User: The target is a Type II secretion system protein GspG C-terminal domain-containing protein from Betaproteobacteria: MVLMGAFLNRALFYQEQAEKTAMEQVAGSIQSALTLQYGQIITRGKPSDIDALEQDNPMNWMQKKPANYAGEFYDPMPLAVASGNWVFDLKSRELVYVLNNANYFKPGRDGKRWIRFRVTASREPSPLPSLQDAPPELTGLSFEPVEPYAWF

The starting design is a 72-residue minibinder: SPNMSPSEKRKELDRKAQEFFRRLTTHIRAVDHFKELLEQGGKATPEQIEQAIKEVIESLIKLIKALIPLLQ

How does it sit?

Expert: The binder's first helix lies along a target helix, with R10, D14, Q18, F21 and L24 following the target from G28 to I42. Binder R22 and R29 pair with the target's acidic E124 and E137, while T26, H33 and second-helix E55 meet its P127–L131 loop. Every structure and outcome here is predicted, and nothing is measured.

User: What do the binder mutations D14->Q, F21->W and Q51->F do?

Expert: D14 hydrogen-bonds to target S32, F21 rests against T35, Y38, G39 and I42, and Q51 grazes the loop. The mutant is a far poorer predicted binder, with no reliable pose. Tryptophan may be too bulky against the target helix, though the mutations are not separated.

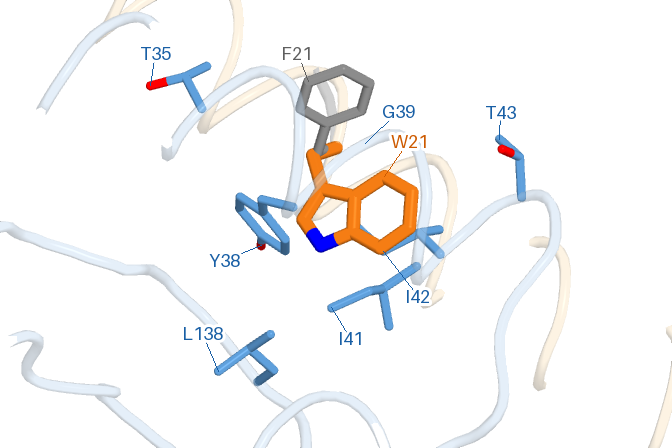
F21->W overlaid on the earlier pose near target Y38, G39 and I42, with the old side chain gray, the new orange and target residues blue. Here and below, any dashes link polar atoms that lie close in one sampled model; a bond that most other predictions lack is treated as absent in the text.

User: And D14->R, T25->W and E55->I?

Expert: D14 holds target S32, T25 skims Y38 and I42, and E55 hydrogen-bonds to S130. This scores far below the incumbent, the best design so far, and its placement is uncertain. Isoleucine cannot make side-chain hydrogen bonds, and the other replacements may crowd the interface.

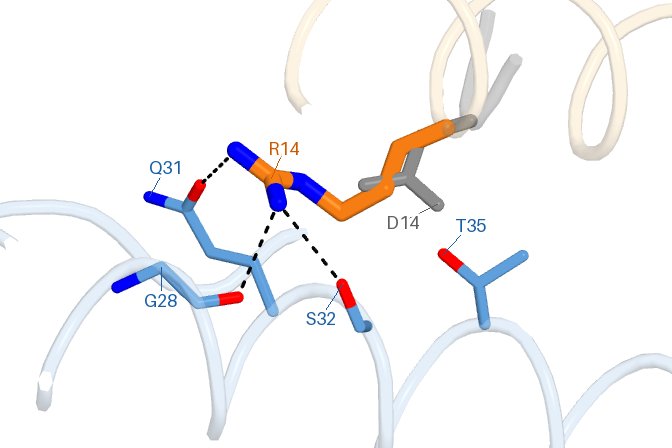
D14->R near target Q31, S32 and T35.

User: What about R22->N with R29->E?

Expert: These arginines form salt bridges with target E124 and E137, respectively. Binding is predicted to weaken sharply, and no dependable pose emerges. Both positive charges vanish, and E29 probably repels E137.

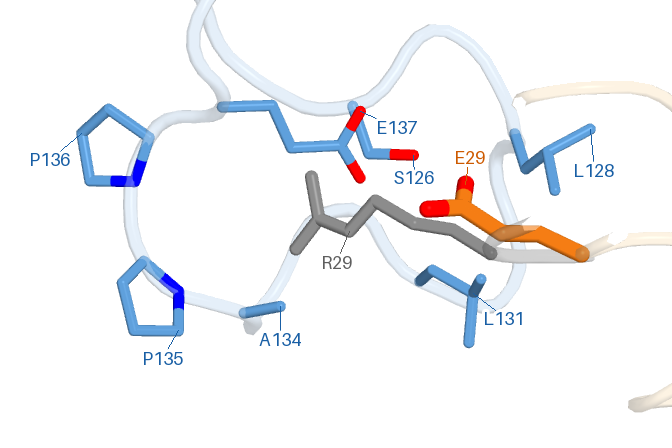
R29->E near target P135 and E137.

User: T25->Q and P46->K?

Expert: T25 brushes target Y38, I42, E137 and L138; P46 has no lasting contact. The calculation disfavors the pair. Q25 on the binder hydrogen-bonds to target Y38, but Q18 loses its hold on Y38 and L141, and R22 its salt bridge, perhaps outweighing the gain.

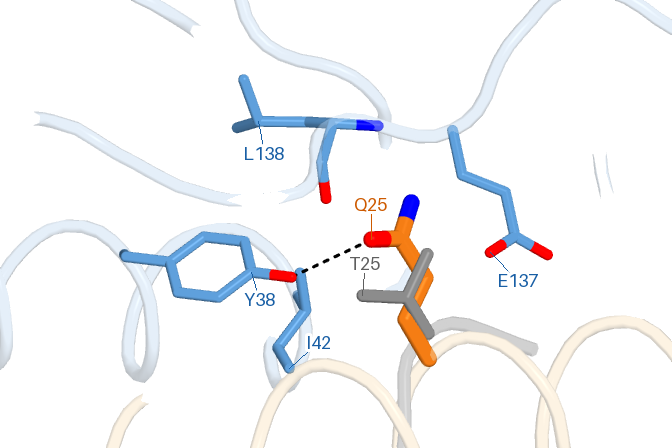
T25->Q near target Y38, I42 and E137.

User: Suppose T25->Q comes with F34->L.

Expert: T25 has those same light contacts, and F34 has no steady partner. The mutant scores about level with the incumbent. Glutamine now bonds to target L138's backbone, while R22 trades E124 for T139's backbone. Contacts seem to be exchanged without net benefit.

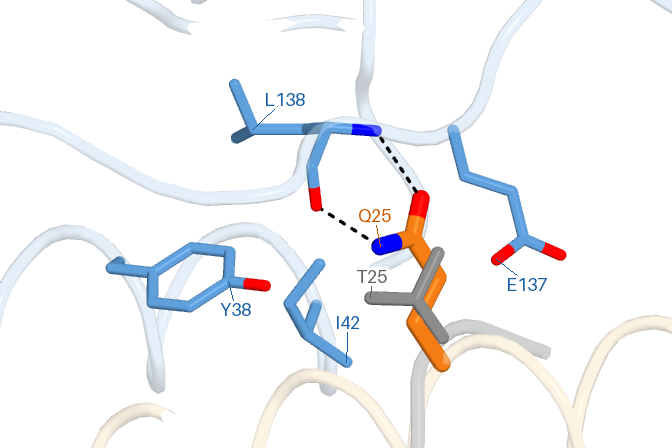
T25->Q near target I42, E137 and L138.

User: Q18->N and T26->A?

Expert: Q18 hydrogen-bonds to target T35 and L141's backbone; T26 touches P127 and L128 and bonds to E137. Together they are predicted to diminish binding greatly, leaving the pose unresolved. Shortening both side chains may loosen separate anchors at once.

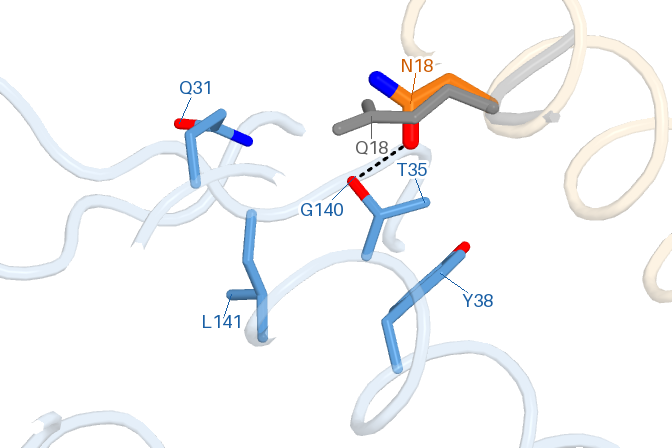
Q18->N near target T35, Y38 and L141.

User: How about A17->H and R22->P?

Expert: A17 just reaches target T35, and R22 contacts E124 and T139. The mutant falls far below the incumbent and finds no trustworthy pose. Proline lacks a backbone NH and could disrupt the main binding helix.

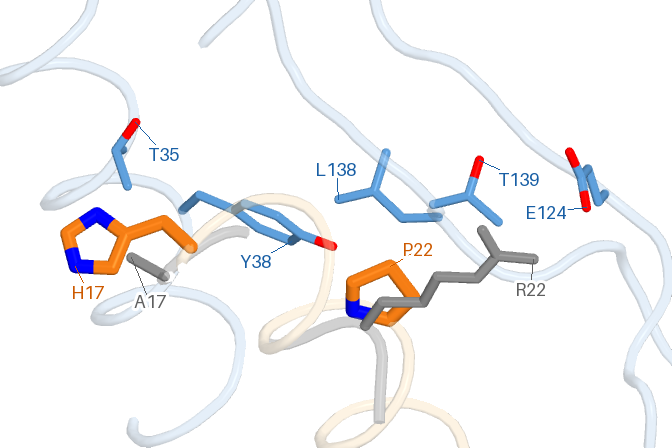
A17->H and R22->P overlaid on the earlier pose near target T35, E124 and T139.

User: D14->Y with L24->V?

Expert: D14 bonds to target S32, and L24 leans on I42. This is a poorer predicted binder. Y14 reaches L141's backbone instead, and V24 keeps I42. Q18 loses T35 and F21 loses I42, suggesting a less snug fit along the helix.

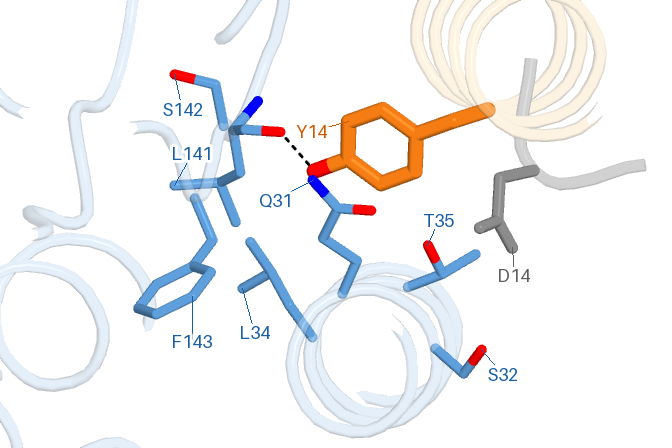
D14->Y near target S32, T35 and L141.

User: R22->K and F34->L?

Expert: R22 pairs with target E124 and touches T139; F34 makes no consistent contact. The calculation favors this mutant, which becomes the incumbent. K22 keeps T139 without the salt bridge, so that bridge appears dispensable. The contacts do not explain the gain.

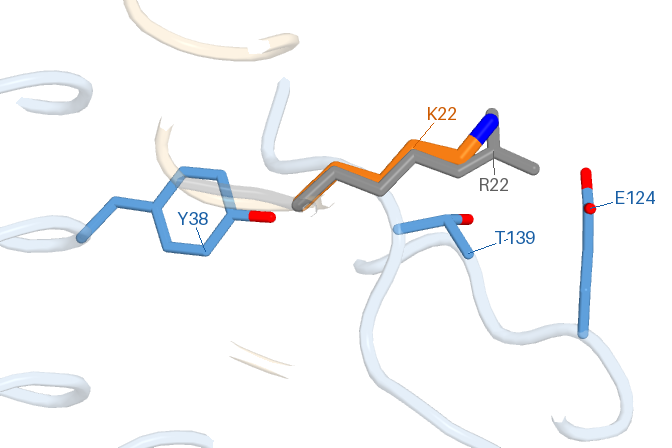
R22->K near target Y38, E124 and T139.

User: D14->N, I28->V and R29->Q?

Expert: D14 bonds to target S32, I28 grazes I42, and R29 holds E137 and P135's backbone. Predicted binding weakens greatly. N14 shifts to Q31 and T35, V28 loses contact, and Q29 only skims L131 and E137. The combined losses may be responsible.

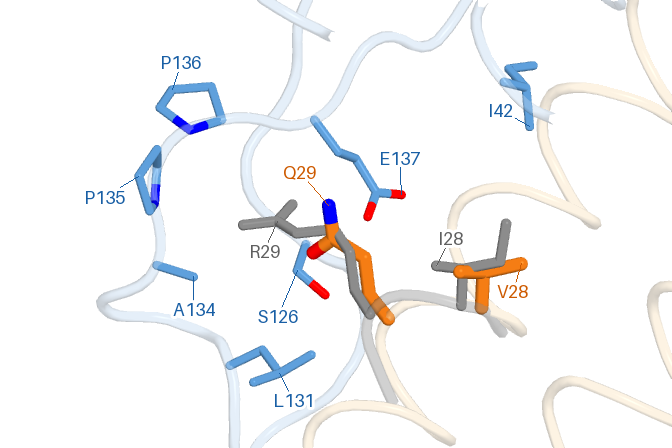
R29->Q and I28->V near target I42, P135 and E137.

User: L13->F and T25->G?

Expert: L13 has no regular partner, and T25 lightly meets target I42, E137 and L138. The pair is predicted to boost binding and is carried forward. F13 stays off the target, and G25 merely grazes I42. K22 gains the E124 bridge and D14 reaches Q31, though T26 and R29 lose hydrogen bonds and F21 leaves I42. Removing a side chain may let the helix settle differently, but F13 could also contribute.

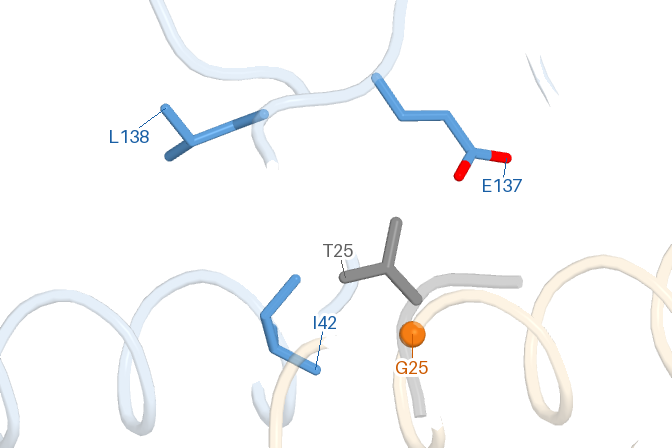
T25->G near target I42, E137 and L138.

User: E39->D and K43->S?

Expert: Neither residue steadily touches the target. Predicted binding is essentially unchanged, and the incumbent stays. The replacements make no lasting contact either, which probably explains the tie.

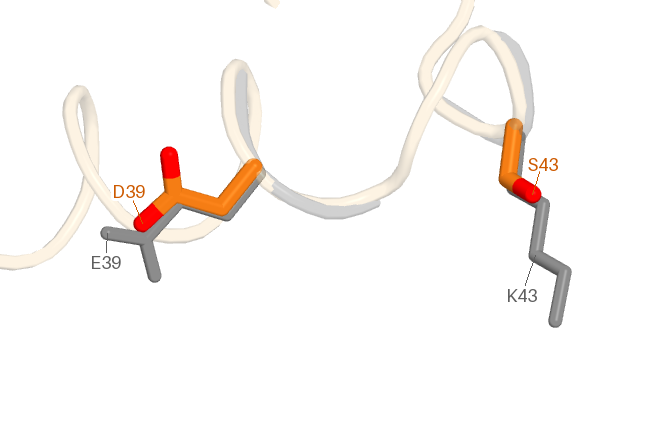
E39->D and K43->S, with no target residue close enough to draw.

User: A17->Q and T26->V?

Expert: A17 skims target T35, while T26 sits against P127 and L128. The calculation strongly disfavors this mutant. V26 keeps those loop contacts, but Q17 presses against T35, and D14 and Q18 lose their hydrogen bonds to it. Crowding is plausible, as is a cost for losing threonine's hydroxyl.

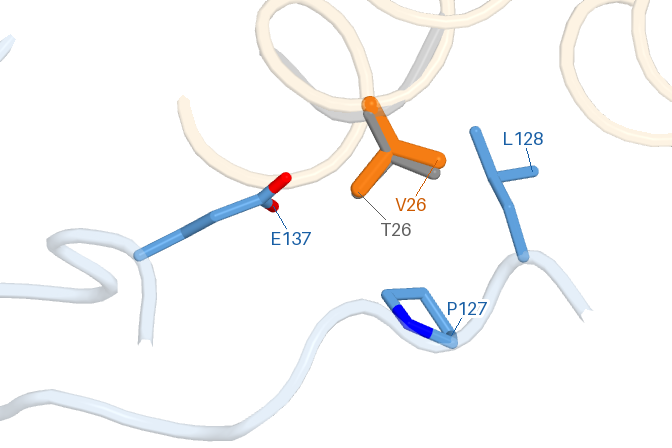
T26->V near target P127, L128 and E137.

User: Q18->K, R29->E and A30->Q?

Expert: Q18 bonds to target T35 and L141, R29 pairs with E137, and A30 brushes L128. The result is a much poorer predicted binder with no settled pose. Glutamate again faces E137, so repulsion is a likely contributor.

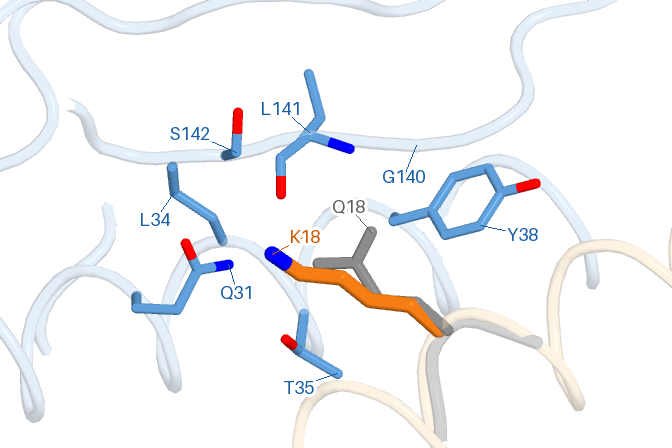
Q18->K overlaid on the earlier pose near target T35, Y38 and L141.

User: Q18->N, E36->K and T45->S?

Expert: Q18 contacts target T35, Y38 and L141; the others have no stable partners. This scores above the incumbent and replaces it. N18 keeps Y38 and bonds to T139's backbone. T26 and R29 recover their hydrogen bonds, while D14 loses Q31 and T35, and K22 its bridge. Asparagine's earlier poor showing may therefore reflect T26->A or the different background. K36 and S45 stay off the target but could still matter.

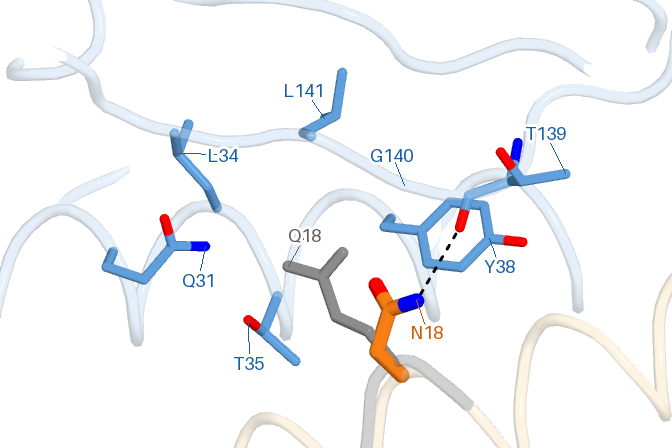
Q18->N near target Y38, T139 and L141.

User: R29->L and Q51->L?

Expert: R29 holds target E137 and P135, and Q51 grazes P129 and S130. The calculation has no real preference, so the incumbent remains. L29 still lies against E137, and L51 skims S130. Nonpolar packing may compensate for arginine's lost polar bonds.

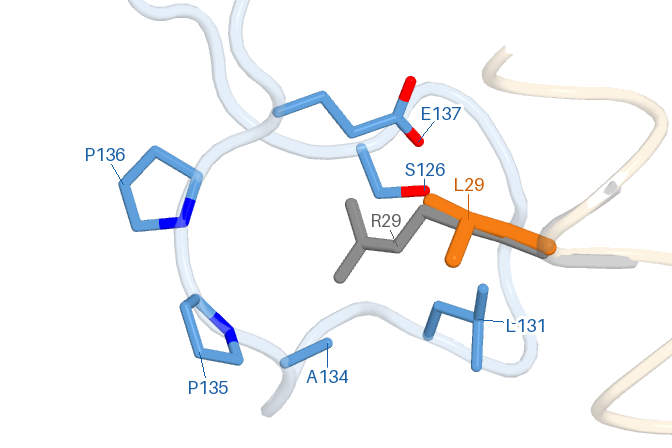
R29->L near target L131, P135 and E137.

User: F21->E, H33->T and E55->R?

Expert: F21 covers target Y38 and G39, H33 meets S130 and L131, and E55 bonds to S130. Binding is predicted to diminish steeply, with no credible pose. Burying a charge at 21 while altering the loop contacts is probably costly.

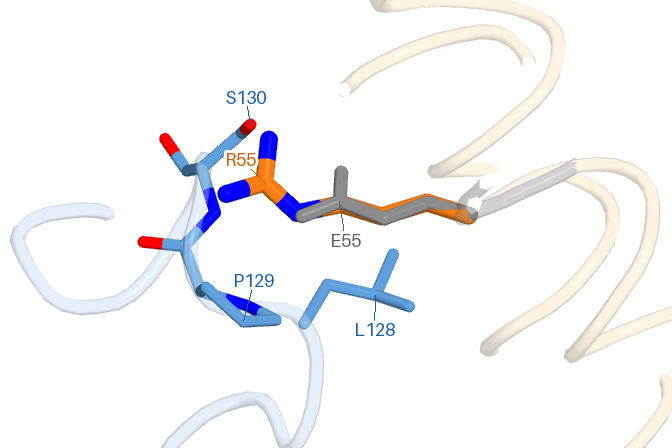
E55->R overlaid on the earlier pose near target L128, P129 and S130.

User: R10->L, L24->F and R29->N?

Expert: R10 lies against target G28 and S29, L24 against I42, and R29 against E137. This scores far below the incumbent, and the binder cannot be placed reliably. Phenylalanine may crowd I42, and asparagine may offer neither arginine's charge nor leucine's packing.

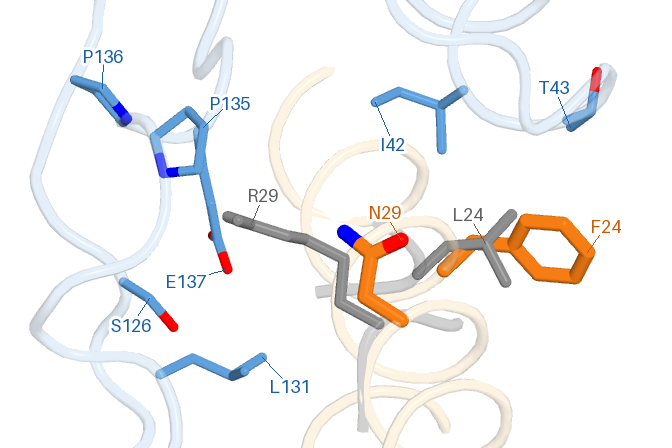
R29->N and L24->F overlaid on the earlier pose near target I42 and E137.

User: F21->L and Q51->M?

Expert: F21 rests on target Y38 and G39, and Q51 brushes the loop. The mutant is strongly disfavored by the calculation. L21 keeps the same partners, M51 skims S130, K22 gains Y38 and E124, and R10 loses S29. These contacts explain little, but a flat ring may cover the opening over glycine better than leucine does.

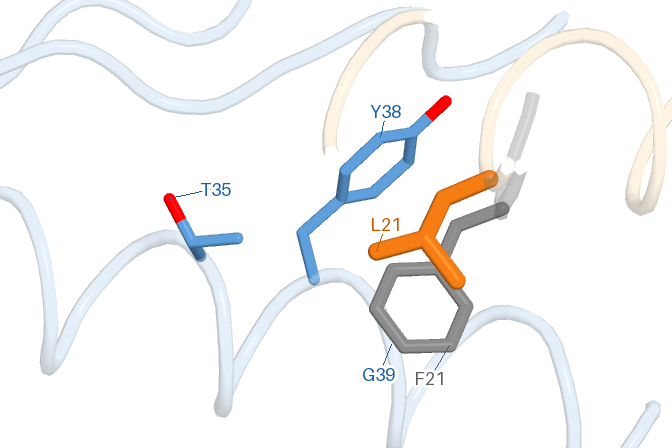
F21->L near target T35, Y38 and G39.

User: Which design comes out best, and what does this target want?

Expert: The best carries L13->F, Q18->N, R22->K, T25->G, F34->L, E36->K and T45->S. It is a far better predicted binder than the start, with a confidently modelled interface.

Its sequence is: SPNMSPSEKRKEFDRKANEFFKRLGTHIRAVDHLKKLLEQGGKASPEQIEQAIKEVIESLIKLIKALIPLLQ

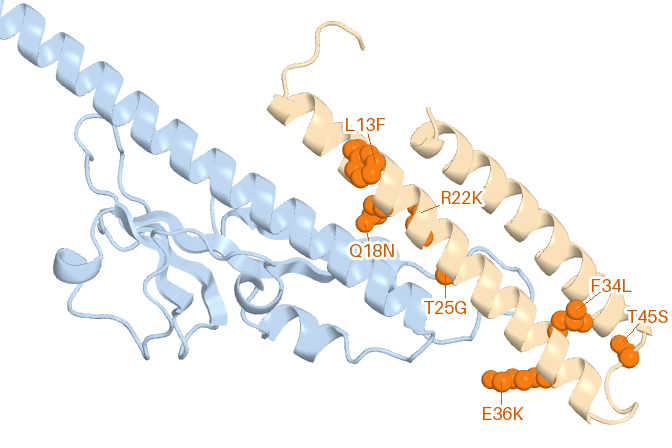
The final complex, with the target pale blue, the binder pale orange and changed side chains as orange spheres.

Every mutant combines mutations, so individual preferences are inferences. Along the target helix, the predictions favor binder R10 by G28 and S29, a small hydrogen-bonding D14 at S32, phenylalanine at 21 over Y38 and G39, and aliphatic L24 and I28 against I42. Near target T139, they favor a short amide at 18 and lysine at 22, with little bulk at 17 and 25.

Around the target loop, they favor T26's hydroxyl toward E137, H33 against L131 and E55 hydrogen-bonding to S130. Position 29 appears to accept arginine or leucine against E137. Combinations to avoid, by these predictions, include those that put acid or an amide at 29, introduce proline mid-helix, or replace D14, F21, T26 or E55.